# A minibinder against a DUF86 domain-containing protein

The target was a DUF86 domain-containing protein.

Target sequence: MSKDQFRYLKDIKKAILSIESFVEGMNFEEFNNDDKTTSAVIRKLEIIGEATKSISNTIRDKYSQIPWKEMAGMRDRLIHGYSEVDFNLVWETIQKKLTELKSEIQKILDEEKEVA

Starting binder: SRRRRRRRRRTRFQVDLILFQFRFGLLALRSGDPARAERAIREIAQLVRTVERSNYPDDVKRRVLDEMIGSVREVDAANGTNFADRVLAAARAR

Every structure and binding outcome described here was computed, not measured.

## The end of helix 1

The first mutant, L27K, replaced a binder leucine that rested against target Gln65. It was favored by the calculation and kept. Lys27 formed salt bridges with target Glu100 and Glu104, suggesting that this acidic edge had more to offer a long cation than a hydrophobic side chain.

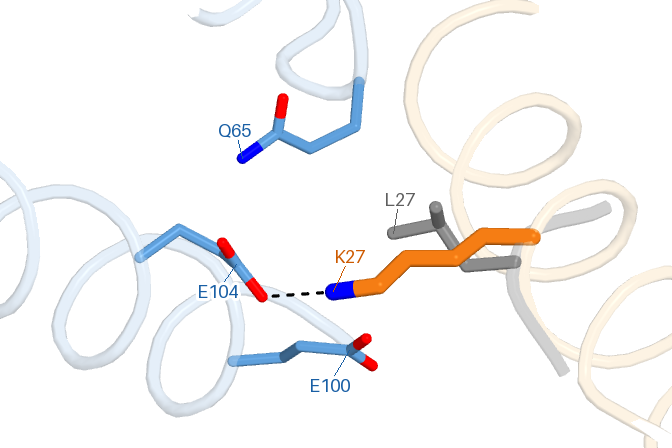
L27K, with the old side chain in gray, the new one in orange, and target Gln65, Glu100 and Glu104 in blue. Throughout, dashed lines are the polar contacts of just the one model drawn; the text goes by what most predictions agree on, which may be fewer bonds.

Nearby, G25D added a side chain where the binder had no steady target contact. This mutant outperformed the best design so far in silico and was carried forward. Asp25 paired with target Lys97, and binder Arg36 gained a salt bridge to target Glu100. Charge matching probably helped, and replacing a flexible glycine may also have steadied the helix.

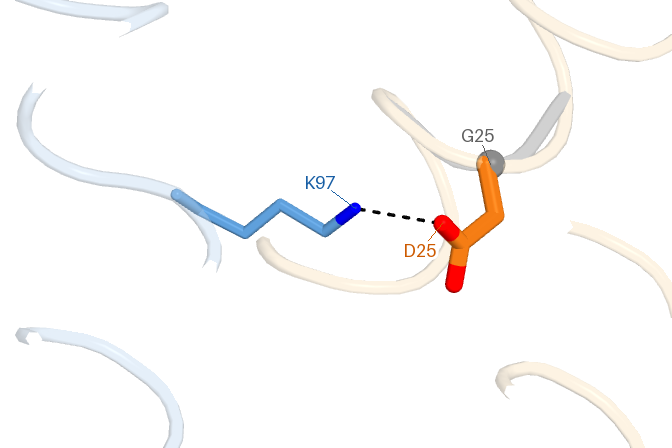
G25D beside target Lys97.

## The central face of helix 1

Q21L replaced a binder glutamine that hydrogen-bonded to target Thr93 and lay against Lys97. Predicted binding was much weaker. Leucine touched target Glu92, Thr93 and Lys97 but could not form the hydrogen bond, and binder Phe20 lost contact with target Lys97. Nonpolar bulk seemed a poor substitute for a well-placed amide.

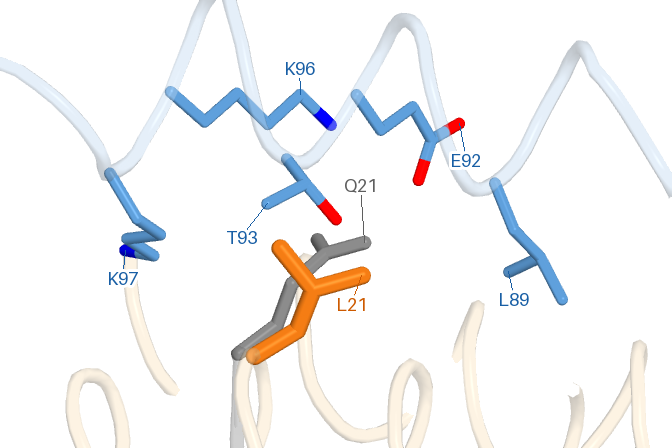
Q21L among target Glu92, Thr93 and Lys97.

F20R changed the binder ring seated among target Pro67, Met71, Met74, Thr93, Lys97 and Leu101. The calculation strongly disfavored it. No reliable binding mode emerged, plausibly because this largely hydrophobic pocket could not compensate for burying a charge.

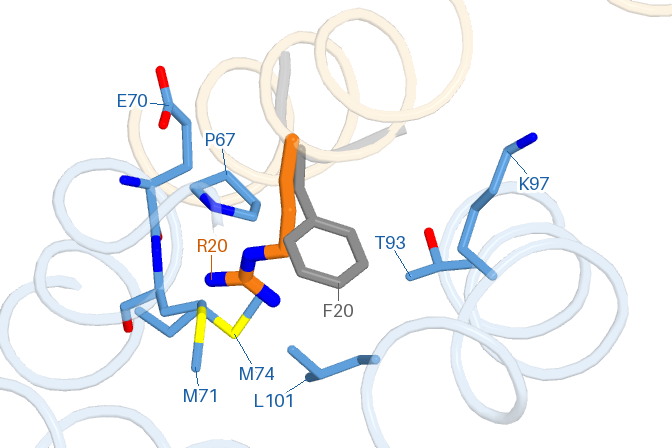
F20R laid onto the earlier design's pose, with target Pro67, Met71, Met74 and Leu101.

Binder Leu17, mutated in L17H, packed against target Leu89, Val90 and Thr93. The mutation was predicted to be damaging. Histidine kept those neighbors, reached target Met74 and hydrogen-bonded to Thr93, but the cost of stripping water from a polar ring may have outweighed these gains.

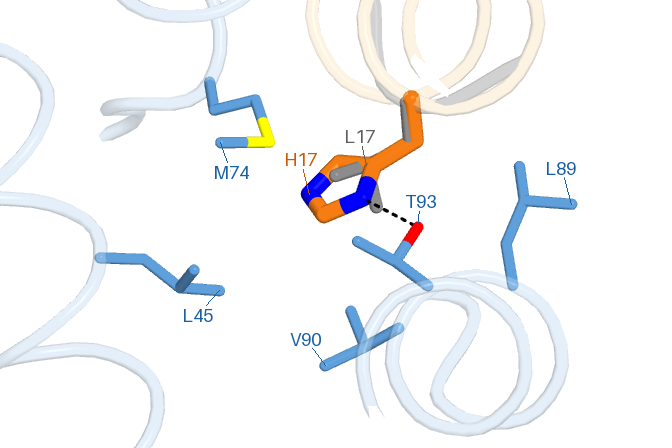
L17H with target Met74, Leu89, Val90 and Thr93.

Q14K put a positive charge where the binder's glutamine touched target Asp86 and Leu89. It underperformed in silico. Lysine kept both contacts without forming a salt bridge, and binder Phe13 lost touch with target Val85. An acid nearby was apparently not enough to reward a cation.

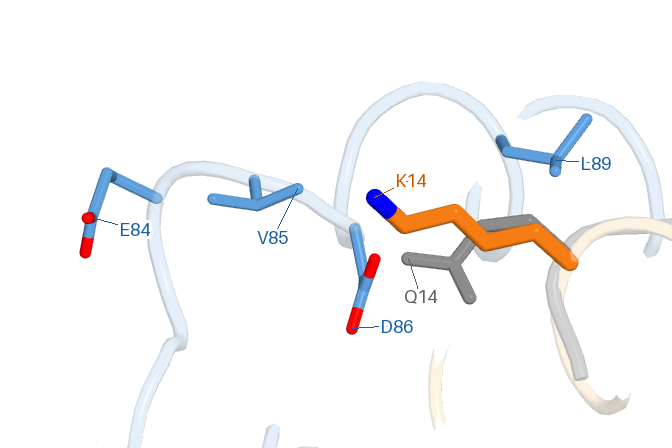
Q14K near target Val85, Asp86 and Leu89.

Q14F exchanged the same glutamine for an aromatic ring. Predicted binding was again weaker. Phe14 retained target Leu89 but lost Asp86, and binder Arg36 lost its bridge to target Glu100. Together, the two mutants suggested that a neutral, polar side chain suited this loop.

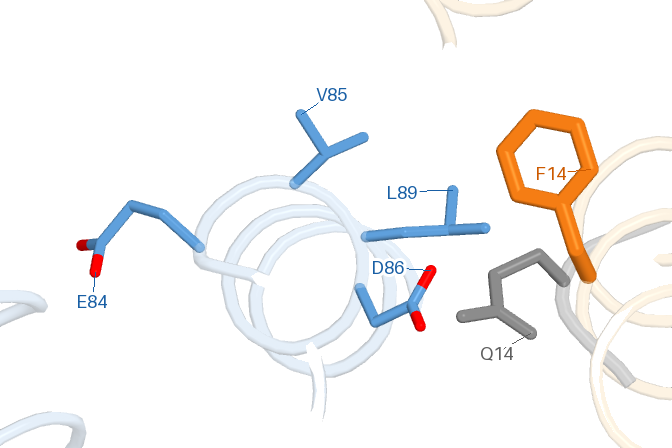
Q14F near target Asp86 and Leu89.

## Around target Pro67 and Glu100

The next mutant combined R23F, F24Y and D25L. Binder Arg23 had touched target Pro67 and paired with Glu70, binder Phe24 had sat among target Pro67, Lys97, Glu100 and Leu101, and binder Asp25 had paired with target Lys97. The combination was strongly disfavored by the calculation. Phe23 lay along target residues 65 to 67, Tyr24 traded target Leu101 for a hydrogen bond to Glu104, and Leu25 merely touched target Lys97. The lost salt bridges were a likely cost, though no single mutation could be blamed.

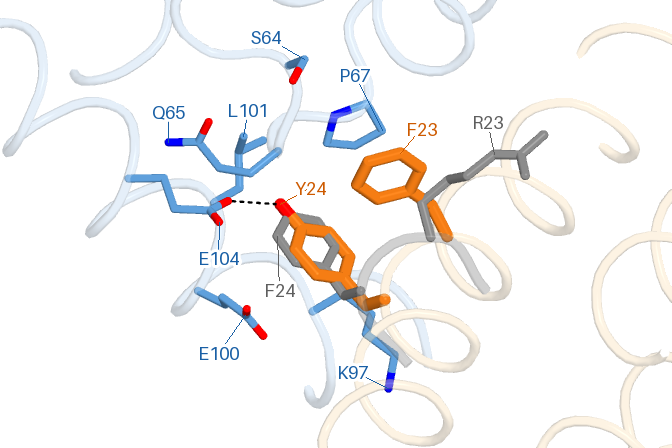
R23F and F24Y with target Gln65, Pro67, Leu101 and Glu104.

K27H replaced the binder lysine that touched target Gln65 and bridged to Glu100 and Glu104. It was predicted to be tolerated, with no real change, so lysine stayed. Histidine kept only the Gln65 contact, and the contacts did not explain why losing the bridges cost so little.

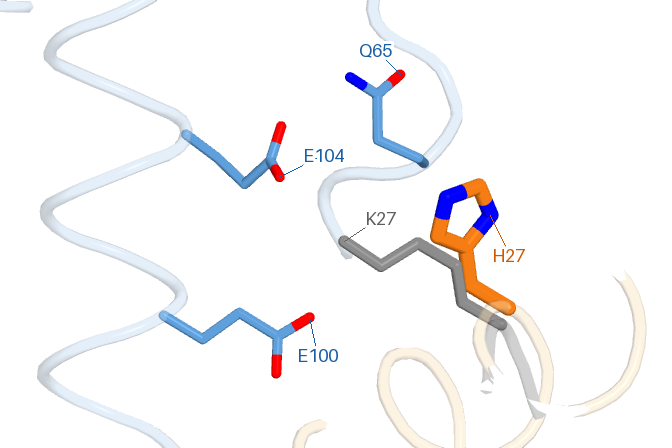
K27H with target Gln65, Glu100 and Glu104.

## The target loop at Gly81

R10N shortened a binder side chain that leaned on target Glu84. Predicted binding was stronger, and this became the best design so far. Asn10 touched target Leu78 and hydrogen-bonded to the backbone of Gly81, while binder Arg12 no longer sat close to target Arg77. Either the new bond or the eased repulsion could have contributed.

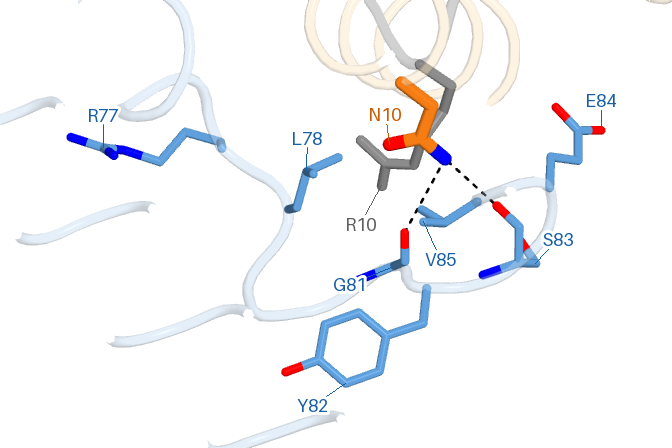
R10N with target Arg77, Leu78, Gly81 and Glu84.

## The surface around target Lys97

Q21K, F24L and E43Q came together. They altered the binder's hydrogen-bond partner for target Thr93, its ring against target Pro67 and Leu101, and a helix 2 glutamate paired with target Lys97. The mutant underperformed badly in silico and could not be placed on the target with confidence. Adding a cation while removing an acid near Lys97 may have compounded the loss of the ring.

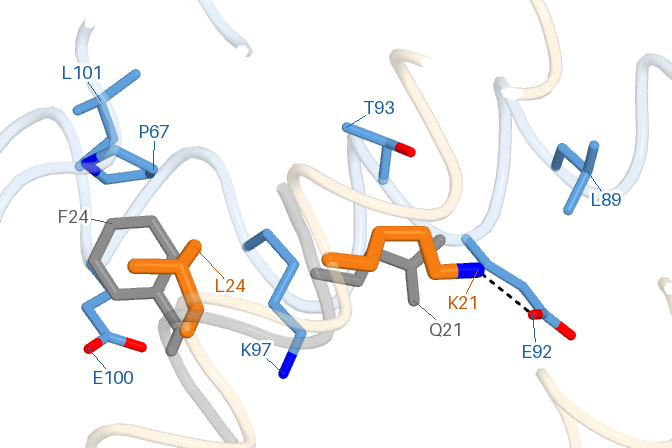
Q21K and F24L with target Pro67, Thr93, Lys97 and Leu101.

Another mutant carried R9D, I18Y and F24V. Beforehand, binder Arg9 grazed target Arg77 and Leu78, binder Ile18 touched target Leu89, and binder Phe24 spanned target Pro67, Lys97, Glu100 and Leu101. The set was predicted to be severely damaging. Asp9 stayed marginal and Tyr18 still met Leu89, but Val24 no longer reached Pro67 or Leu101. That lost packing was one plausible cause, although the effects could not be separated.

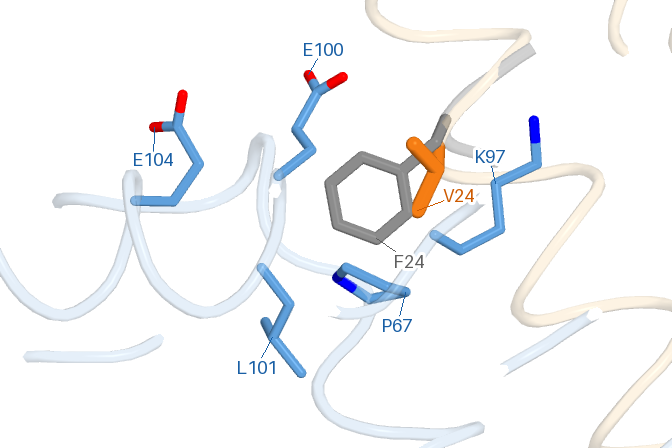
F24V with target Pro67, Lys97, Glu100 and Leu101.

F20V, R23L and D25Y changed the binder's pocket-filling ring along with its salt bridges to target Glu70 and Lys97. Predicted binding was far weaker, and no dependable pose was found. Valine was probably too small for the pocket, and neither charge pair could survive these substitutions.

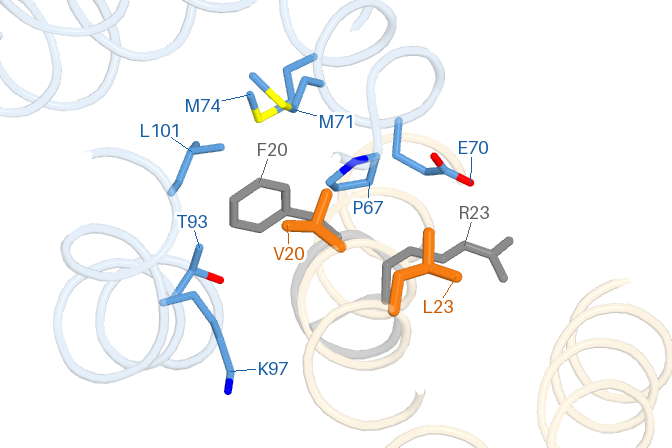
F20V and R23L with target Pro67, Glu70, Met71 and Met74.

## The start of helix 1

R9K was a conservative swap at a binder position that only brushed target Arg77 and Leu78. The calculation was essentially indifferent, and arginine was retained. Lys9 touched target Asp76 but also approached Arg77, so attraction and repulsion may have cancelled.

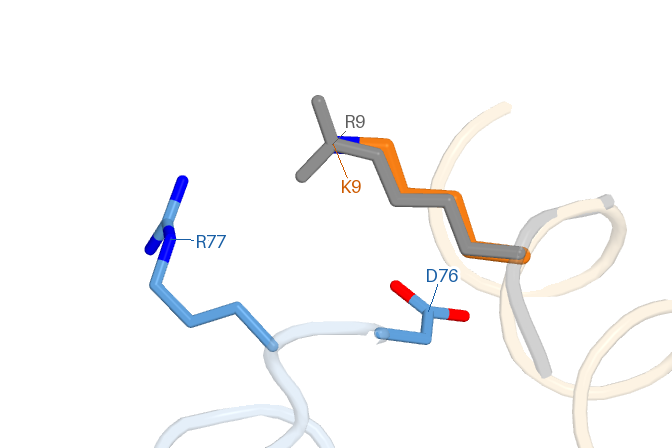
R9K beside target Asp76 and Arg77.

One turn earlier in the binder, R6K replaced an arginine that skimmed target Gly81. Predicted binding was about the same, and the mutation was not kept. Lys6 settled against target Ile79, a peripheral contact that apparently added little.

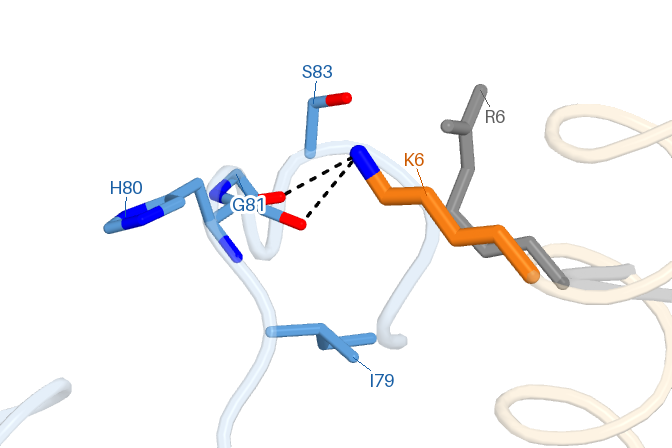
R6K with target Ile79, His80 and Gly81.

## From target Gly73 to Thr93

I18F enlarged the binder side chain lying on target Leu89. This mutant underperformed by a wide margin in silico. The ring still touched Leu89, but binder Gln14 lost its hydrogen bond to the backbone of target Glu84, and binder Gln21 lost contact with target Glu92. The extra bulk may have nudged the helix out of position; the earlier mutant containing I18Y had lost the same bond.

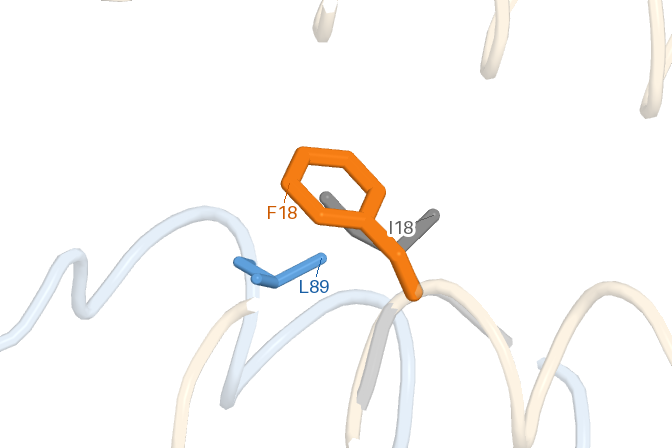
I18F against target Leu89.

N10R, D16S and V72A were then combined. Binder Asn10 had contacted target Leu78 and Gly81, binder Asp16 had sat against target Glu70 and Gly73 near the like-charged Asp76, and binder Val72, in helix 3, had no steady target contact. The combination was predicted to be advantageous and was carried forward. The restored Arg10 touched target Val85 and formed a salt bridge with Glu84, Ser16 hydrogen-bonded to the backbone of target Gly73, and Ala72 stayed off the interface. Removing an acid from acidic surroundings was an attractive explanation, but D16S was never tried alone.

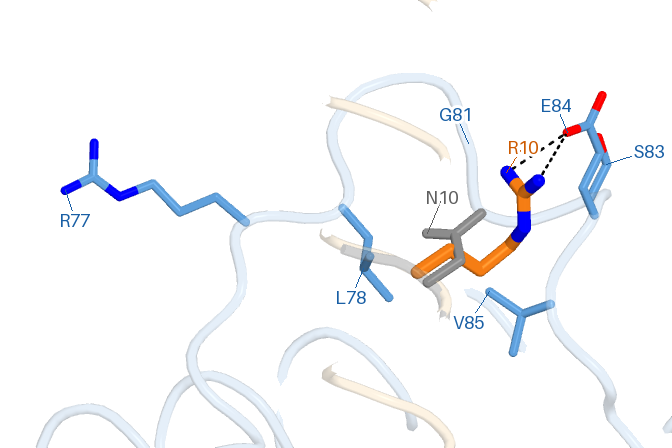
N10R with target Leu78, Gly81, Glu84 and Val85.

Q21H returned to the binder glutamine that bonded to target Thr93 and touched Glu92 and Lys97. It was heavily disfavored by the calculation. Histidine preserved the hydrogen bond and reached target Lys96, while binder Ser16 lost its bond to target Gly73. Taken with Q21L, this suggested that glutamine's shape and flexibility mattered as well as its polarity.

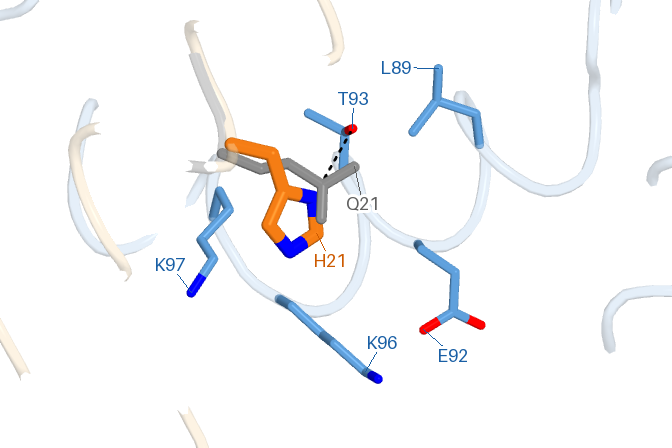
Q21H among target Glu92, Thr93, Lys96 and Lys97.

F13R, Q14R and S16T altered a binder ring packed against target Leu45, Met74 and Leu78, and side chains bonded to the target backbone at Asp86 and Gly73, respectively. Predicted binding weakened sharply. Arg13 left the hydrophobic patch for target Asp76, Arg14 made only glancing contacts, and Thr16 touched target Glu70 and Gly73 without the hydrogen bond. Any of these losses could have mattered.

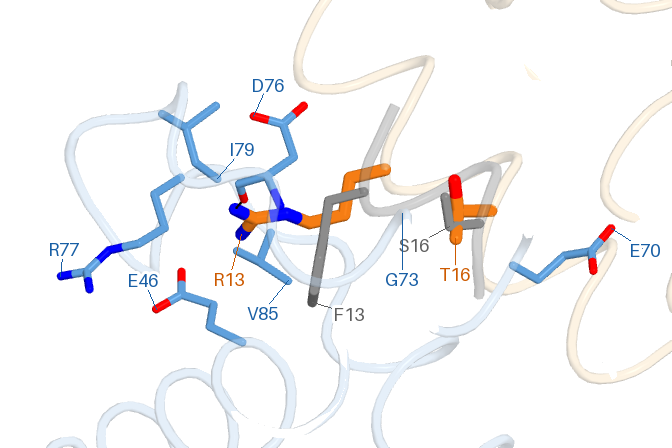
F13R and S16T with target Glu70, Gly73 and Asp76.

## The whole interface

The best design overall came from the N10R, D16S and V72A mutant and far outperformed the start in silico. With position 10 back to arginine, its net mutations were D16S, G25D, L27K and V72A.

Final binder: SRRRRRRRRRTRFQVSLILFQFRFDLKALRSGDPARAERAIREIAQLVRTVERSNYPDDVKRRVLDEMIGSAREVDAANGTNFADRVLAAARAR

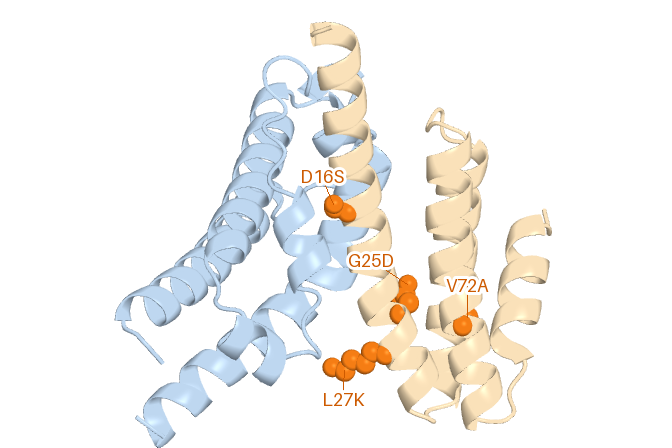
The final complex, with the target in pale blue, the binder in pale orange and side chains that differ from the start as orange spheres.

The predictions favored a hydrophobic stripe along binder helix 1: Phe13 on target Leu45, Met74 and Leu78; Leu17 on target Leu89 and Val90; and Phe20 and Phe24 between target Pro67 and Leu101. Beside it, they preferred isoleucine to an aromatic ring at binder position 18, and glutamine at 14 and 21. A small, neutral serine at 16 also fitted, though it was tested only in combination.

At the rim, the favored design matched charges, with binder Asp25 and Glu43 facing target Lys97, binder Arg10 and Arg12 facing target Glu84 and Asp76, and binder Lys27 facing target Glu100 and Glu104, although histidine did about as well there. The calculations argued against putting charged or polar groups in the stripe, shrinking its rings or trading rim salt bridges for hydrophobic contacts, with the last two warnings resting on combined mutations.